Scientist: The target is Campylobacter molybdenum cofactor guanylyltransferase protein A: MKNALILAGGKSSRMGVDKTTLEFGGFASITHFLFFRLNAIFDEVKVAAKGEKFRPPLPVLVDDFAEFAPIFVIANLDKYYNDPVFIIAADTPLIEAKTIYELSNSNSLVTLASDGEHLHYLCGFYHPKIAPVARQMIQNGDLRLSNLAKRSEFKSIKFENSKQFFNINTKDDYEKAKLYSSNFI

The starting minibinder is: DAERVIRKVASKYDGYTKYKRVVYSAPTESSKGDELLVVFVNIYRKDGTLGLSAAWVYNFRDKRLAILIE

Predicted starting complex, target first:
Amino acid sequence: MKNALILAGGKSSRMGVDKTTLEFGGFASITHFLFFRLNAIFDEVKVAAKGEKFRPPLPVLVDDFAEFAPIFVIANLDKYYNDPVFIIAADTPLIEAKTIYELSNSNSLVTLASDGEHLHYLCGFYHPKIAPVARQMIQNGDLRLSNLAKRSEFKSIKFENSKQFFNINTKDDYEKAKLYSSNFI
Amino acid sequence: DAERVIRKVASKYDGYTKYKRVVYSAPTESSKGDELLVVFVNIYRKDGTLGLSAAWVYNFRDKRLAILIE
């Protein structure tokens, strides 16, 4: 598969720290852990953030507005990419390879993972052709990914293992995720 | 030392010897500054499509090897 983009815009955190840089799974950060997992699958993995904040360095695609809403990243996809991009939030580090492969088999402009209860707008493939639609929505003051998806021929695929979509938002979430990753160094 | 780790990981996929197997690695660090080696294995089908991707991580300090993704 060609392109993955990890969203690591850490504007604010209920944890009081930038969660994307917390150690995880024996790696220097949650973002490093996810980066190396995706680098097995994708030819090119980049991290969208305001700037280089990772040690050791990761390939950062600088986006000053990503911290305000993820739609700003999507609005620039056609600037950087010619093929579909797997977009995932850094707070979803436990994503399964099987899920990514299943999502990649779609011809839709937007293809999203579902756990049967929720659509994961930051776990799916976005075609760069959606970027002009995102820019028009931003210009009209609409920042909602749900509305972006509705304006496309989006597809959702349901997955039974909901644990892979676990998001890290609080200190309690972080401790739970560490337990789930305890078999990593 | 890295070469031995790469060969150890590659040997886990010796059952795919009739397929094209690409093995490569990248260094990184733990939060504690431990030296890590990530070893990637790609197995290609006869038509050139990717059939299996895996990554393993080795920590040189404690000599632990663990699967990262498969």

Colleague: All the structures and binding effects we discuss are computed predictions, not laboratory measurements.

Scientist: Could I69E in the binder weaken the interaction?

Colleague: Yes, it likely weakens it greatly. Binder Ile69, on strand 4, rests against the target's helical residues Arg37 and Ala97. With glutamate, no reliable binding arrangement emerges. A salt bridge to arginine might look tempting, but this spot probably needs nonpolar contact with the arginine's carbon stem.

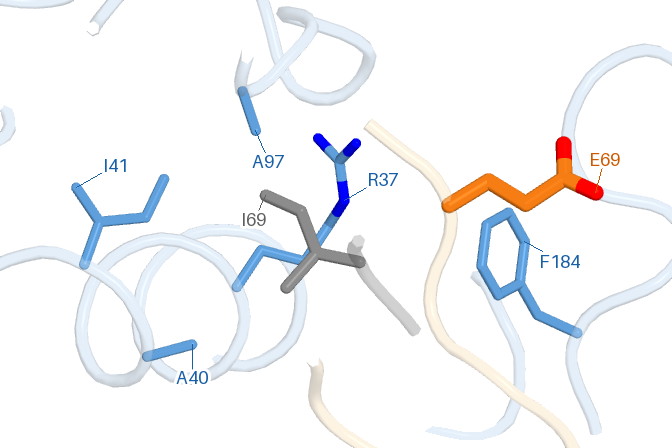
I69E is overlaid on the earlier pose near target Arg37 and Ala97, with the old side chain gray, the new one orange and target residues blue. Throughout, dashed lines are the polar contacts of just the one model drawn; the text counts only contacts that most of the models share.

Scientist: Quick sanity check on A55F: gain, loss, or wash?

Colleague: A large predicted loss. Binder Ala55, on strand 3, only grazes target Ala40, and the phenylalanine variant cannot be placed with confidence. Light contact need not mean spare room, and the ring may simply not fit.

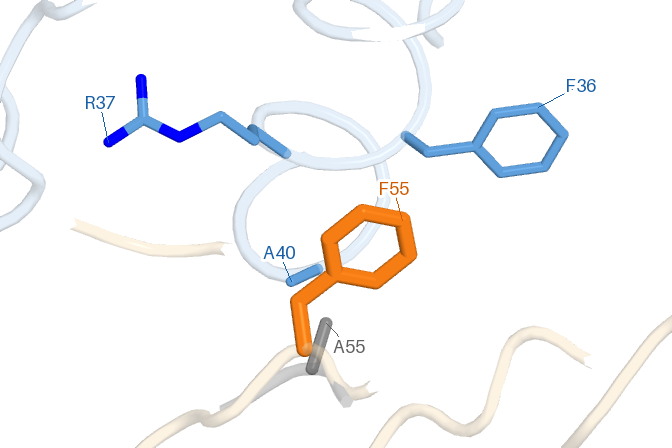
A55F is overlaid on the earlier pose beside target Phe36, Arg37 and Ala40.

Scientist: Does the binder bind better with L68W and I69E together?

Colleague: No, it is predicted to be far worse. Binder Leu68, on strand 4, nestles against target Phe27, Phe33, Phe36 and Arg37, and its backbone hydrogen-bonds to that arginine. The variant has no dependable pose. Tryptophan may crowd the cluster, but I69E is already damaging alone, so its partner's effect is unknown.

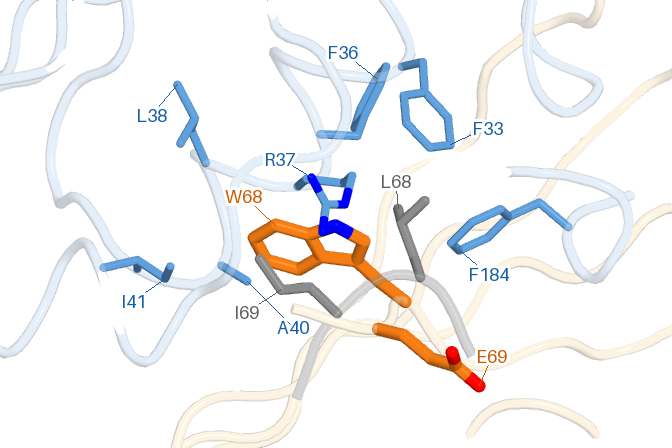
L68W and I69E are overlaid on the earlier pose near target Phe33, Phe36 and Arg37.

Scientist: What happens if we go with A55L and I69N?

Colleague: Predicted binding gets much weaker, with no convincing complex. Leucine adds bulk beside target Ala40, while asparagine puts a polar amide where isoleucine meets target Arg37 and Ala97. Either mutation could be responsible.

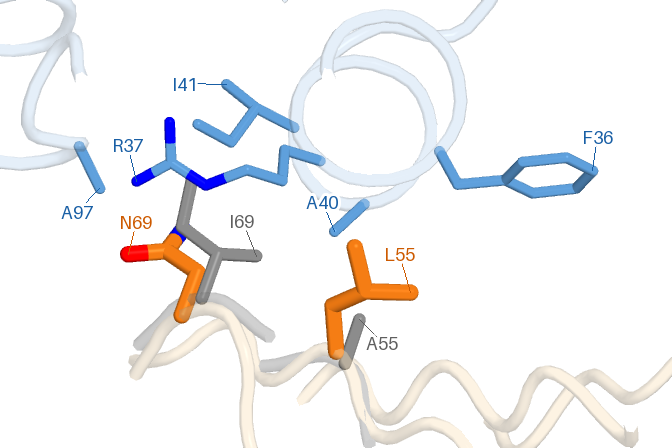
A55L and I69N are overlaid on the earlier pose near target Arg37, Ala40 and Ala97.

Scientist: Does S30M improve binding?

Colleague: No, it makes modelled binding far worse. Binder Ser30, on strand 1, brushes the target loop at Gly26, Phe27 and Ala28. Methionine leaves the placement uncertain, perhaps because a long side chain cannot fit so near the loop.

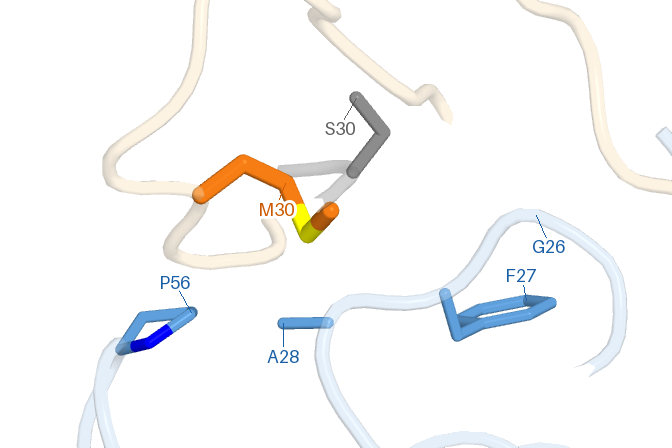
S30M is overlaid on the earlier pose beside target Gly26, Phe27 and Ala28.

Scientist: Could L50I with L68V weaken the interaction?

Colleague: Yes, the prediction is a severe weakening, without a settled pose. Binder Leu50, in a loop, only skims target Ile41 and Tyr101, whereas binder Leu68 meets three target phenylalanines. I suspect the shorter valine cannot reach them all, though neither mutation is isolated.

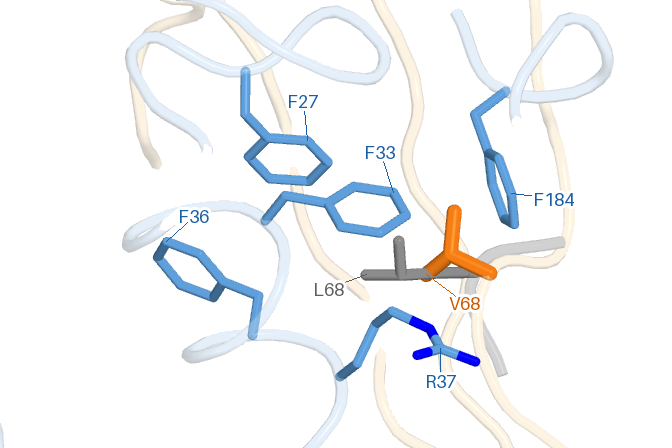
L68V is overlaid on the earlier pose among target Phe27, Phe33 and Phe36.

Scientist: Is E29Y a gain, a loss, or a wash?

Colleague: A heavy computed loss. Binder Glu29, on strand 1, makes a backbone-to-backbone hydrogen bond with target Ala28 and leans on target Pro56. The tyrosine variant finds no clear fit. Tyrosine has the same backbone groups, so its bulky ring is a plausible culprit.

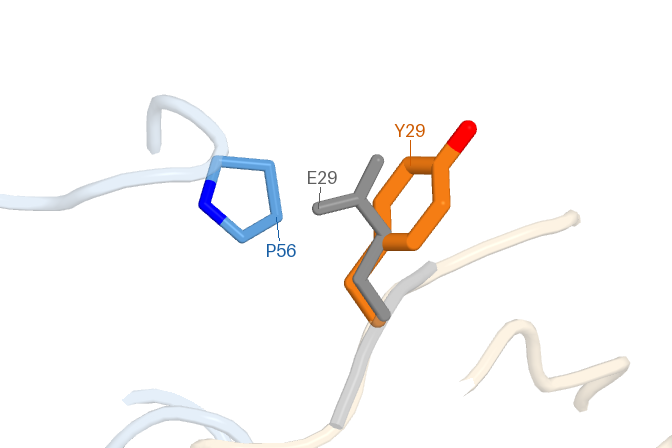
E29Y is overlaid on the earlier pose beside target Pro56.

Scientist: Does the binder hold the target better with V38L?

Colleague: No, it is expected to do far worse. Binder Val38, on strand 2, sits against target Phe27 and Phe36, and leucine gives no trustworthy arrangement. Both are hydrophobic, which suggests that the extra length or different branching fits these rings poorly.

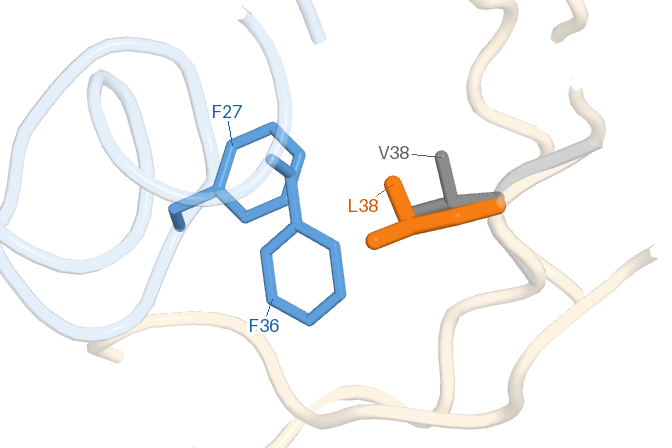
V38L is overlaid on the earlier pose against target Phe27 and Phe36.

Scientist: What happens with S31D and I69H?

Colleague: Predicted binding drops sharply, and the pose becomes uncertain. Binder Ser31, in a loop, touches target Glu23, which could repel aspartate. Histidine also replaces the isoleucine against target Arg37 and Ala97 with a more polar ring. The two effects cannot be separated.

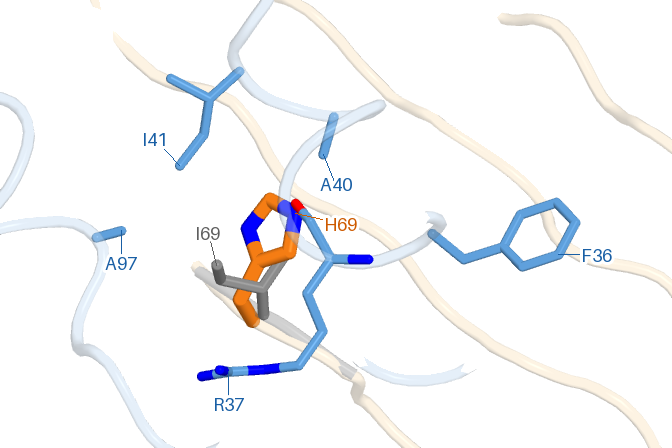
I69H is overlaid on the earlier pose near target Arg37 and Ala97.

Scientist: Does Y24R improve binding?

Colleague: Yes, it is predicted to, and this variant replaces the start as the running best. On strand 1, binder Arg24 hydrogen-bonds to the backbone of target Asn39, just as tyrosine does. Binder Asn42 also gains a hydrogen bond to the backbone of target Ala40. Arginine's flexible, charged donor may suit this stretch of helix better.

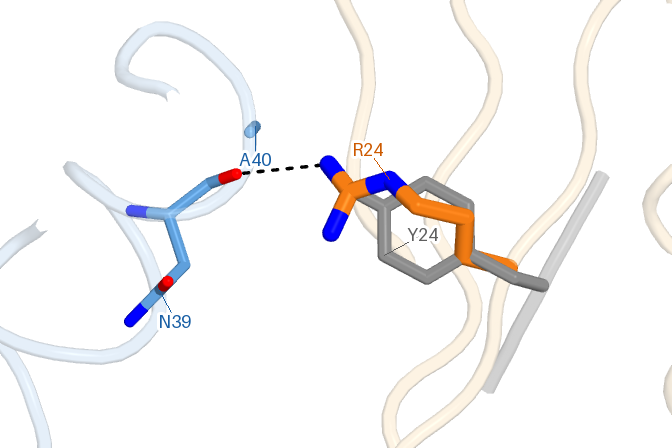
Y24R is shown with target Asn39 and Ala40.

Scientist: Could adding S53A weaken the interaction?

Colleague: Unlikely; it is predicted to strengthen it, and it joins Y24R in the running best. Binder Ser53, on strand 3, touches target Ile41 and hydrogen-bonds to target Tyr101 and the Ala40 backbone. Alanine lies against Ala40 and Ile41 and bonds to Tyr101 through its own backbone. The hydroxyl's bonds may not repay the cost of taking it out of water.

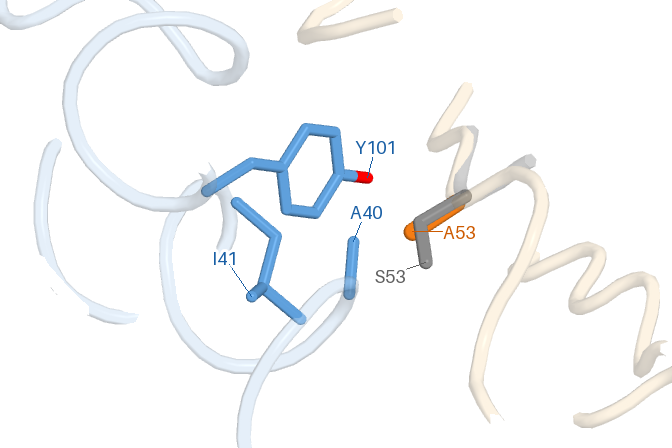
S53A is shown with target Ala40, Ile41 and Tyr101.

Scientist: Quick check on N42M plus A53L: gain, loss, or wash?

Colleague: A large modelled loss, with no credible pose. On strand 2, methionine cannot replace binder Asn42's side-chain hydrogen bond to the target Ala40 backbone. Leucine may also overfill binder Ala53's space beside target Ile41. Either or both could matter.

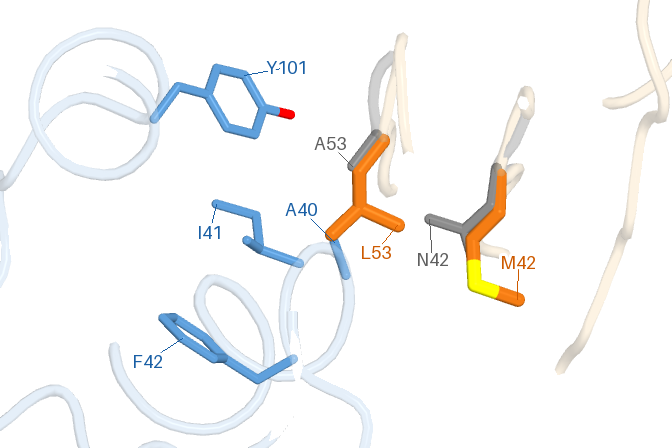
N42M and A53L are overlaid on the earlier pose near target Ala40, Ile41 and Tyr101.

Scientist: Does the binder bind better with V38T?

Colleague: No, predicted binding is much worse, and the complex is poorly defined. Threonine nearly matches valine's shape but brings a hydroxyl toward target Phe27 and Phe36. Taken with V38L, this suggests the position needs both valine's shape and its nonpolar surface.

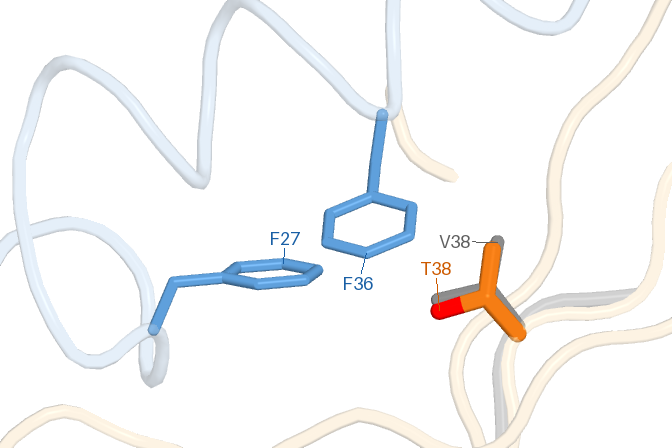
V38T is overlaid on the earlier pose against target Phe27 and Phe36.

Scientist: What happens if we go with S31N?

Colleague: Computed binding gets much weaker. In the running best, binder Ser31 both touches and hydrogen-bonds to target Glu23. Asparagine keeps the touch but loses the bond, and binder Ala53 loses its backbone bond to target Tyr101. The larger side chain may shift how the binder sits.

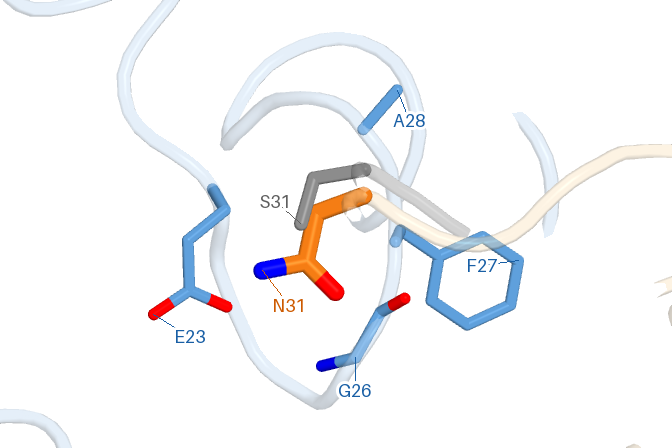
S31N is shown with target Glu23, Gly26, Phe27 and Ala28.

Scientist: Does S31A with D62T improve binding?

Colleague: Yes, in the prediction, and both enter the running best. Binder Ala31 gives up the hydrogen bond but fits against target Glu23 and Ala28. Binder loop residue Asp62 has no steady target contact, while threonine just reaches target Ile185.

Elsewhere, binder Glu29 regains its backbone bond with target Ala28, and binder Leu36 meets target Ile185. Contacts between binder Ala53 and target Ala40, and between binder Ala66 and target Ile185, are lost. A small residue at 31 may let the loop settle closer, but neither mutation can take sole credit.

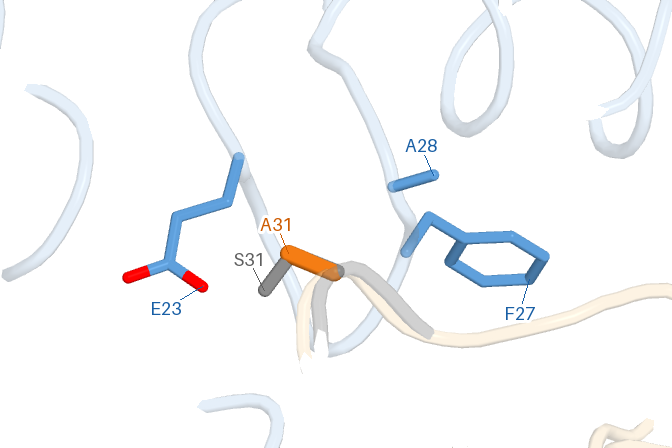
S31A is shown with target Glu23, Phe27 and Ala28.

Scientist: Could L68E weaken the interaction?

Colleague: Yes, it is expected to weaken it drastically, leaving no reliable pose. Replacing binder Leu68 puts a charge against target Phe27, Phe33 and Phe36. Burying it probably costs more than nearby target Arg37 could repay.

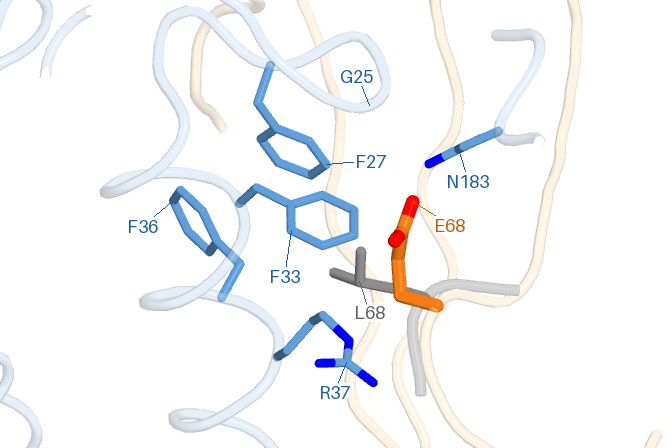
L68E is overlaid on the earlier pose among target Phe27, Phe33, Phe36 and Arg37.

Scientist: And E29N: gain, loss, or wash?

Colleague: A predicted wash, so the running best keeps Glu29. Its backbone bond with target Ala28 and packing against target Pro56 give way to faint contacts with those two and target Phe27. Glutamate therefore seems dispensable, although tyrosine is poorly tolerated. The contacts don't explain why losing them costs so little.

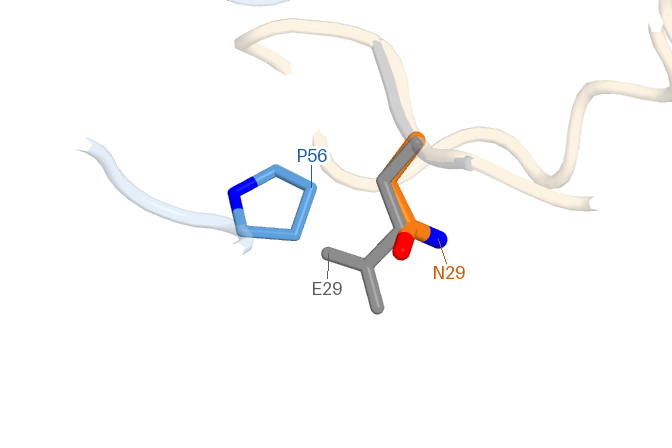
E29N is shown beside target Pro56.

Scientist: Does the binder bind better with A53V and L68E?

Colleague: No, it is predicted to be far worse, with no clear placement. Valine enlarges binder Ala53 beside target Ile41 and Tyr101, while glutamate again faces the phenylalanine cluster. L68E alone causes a large drop, so this says little about valine.

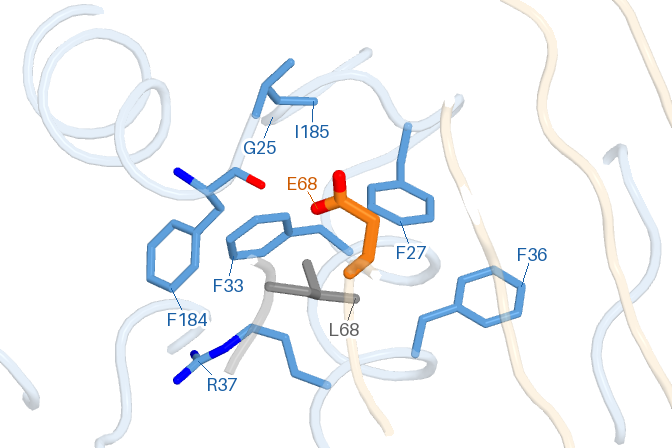
L68E is shown with target Phe27, Phe33, Phe36 and Arg37.

Scientist: Which design ranks best overall?

Colleague: The one carrying Y24R, S31A, S53A and D62T, which is predicted to bind far better than the start, in a confidently modelled complex: DAERVIRKVASKYDGYTKYKRVVRSAPTESAKGDELLVVFVNIYRKDGTLGLAAAWVYNFRTKRLAILIE

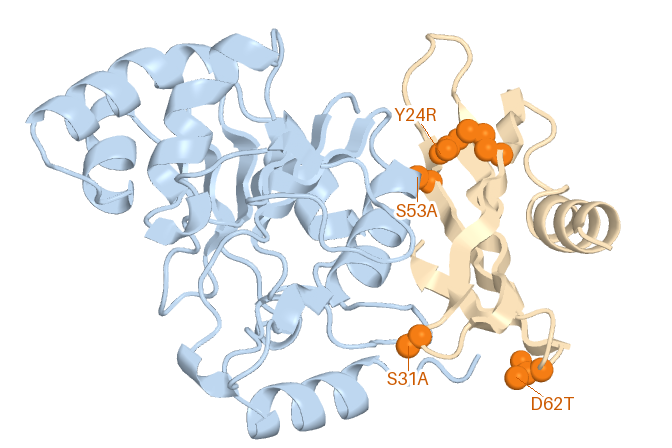
The whole final complex shows the target in pale blue and the binder in pale orange, with side chains that differ from the start as orange spheres.

Scientist: So what does this target want from a binder?

Colleague: The predictions favor closely fitted nonpolar side chains over target Phe27, Phe33 and Phe36. Binder Leu68 and Val38 are central, with Ile69 alongside on target Arg37 and Ala97. Binder Thr28, Leu36, Phe40 and Val57 extend that surface, though no variant probes them.

Around it, they favor hydrogen-bond donors, binder Arg24 and Asn42, facing the backbone of target Asn39 and Ala40. They also favor small residues where the binder approaches closely: serine at 30 and alanine at 31, 53 and 55. They argue against charge at binder positions 68 and 69, a longer or polar side chain at 38, an aromatic ring at 29, and added bulk at 30, 31 or 55.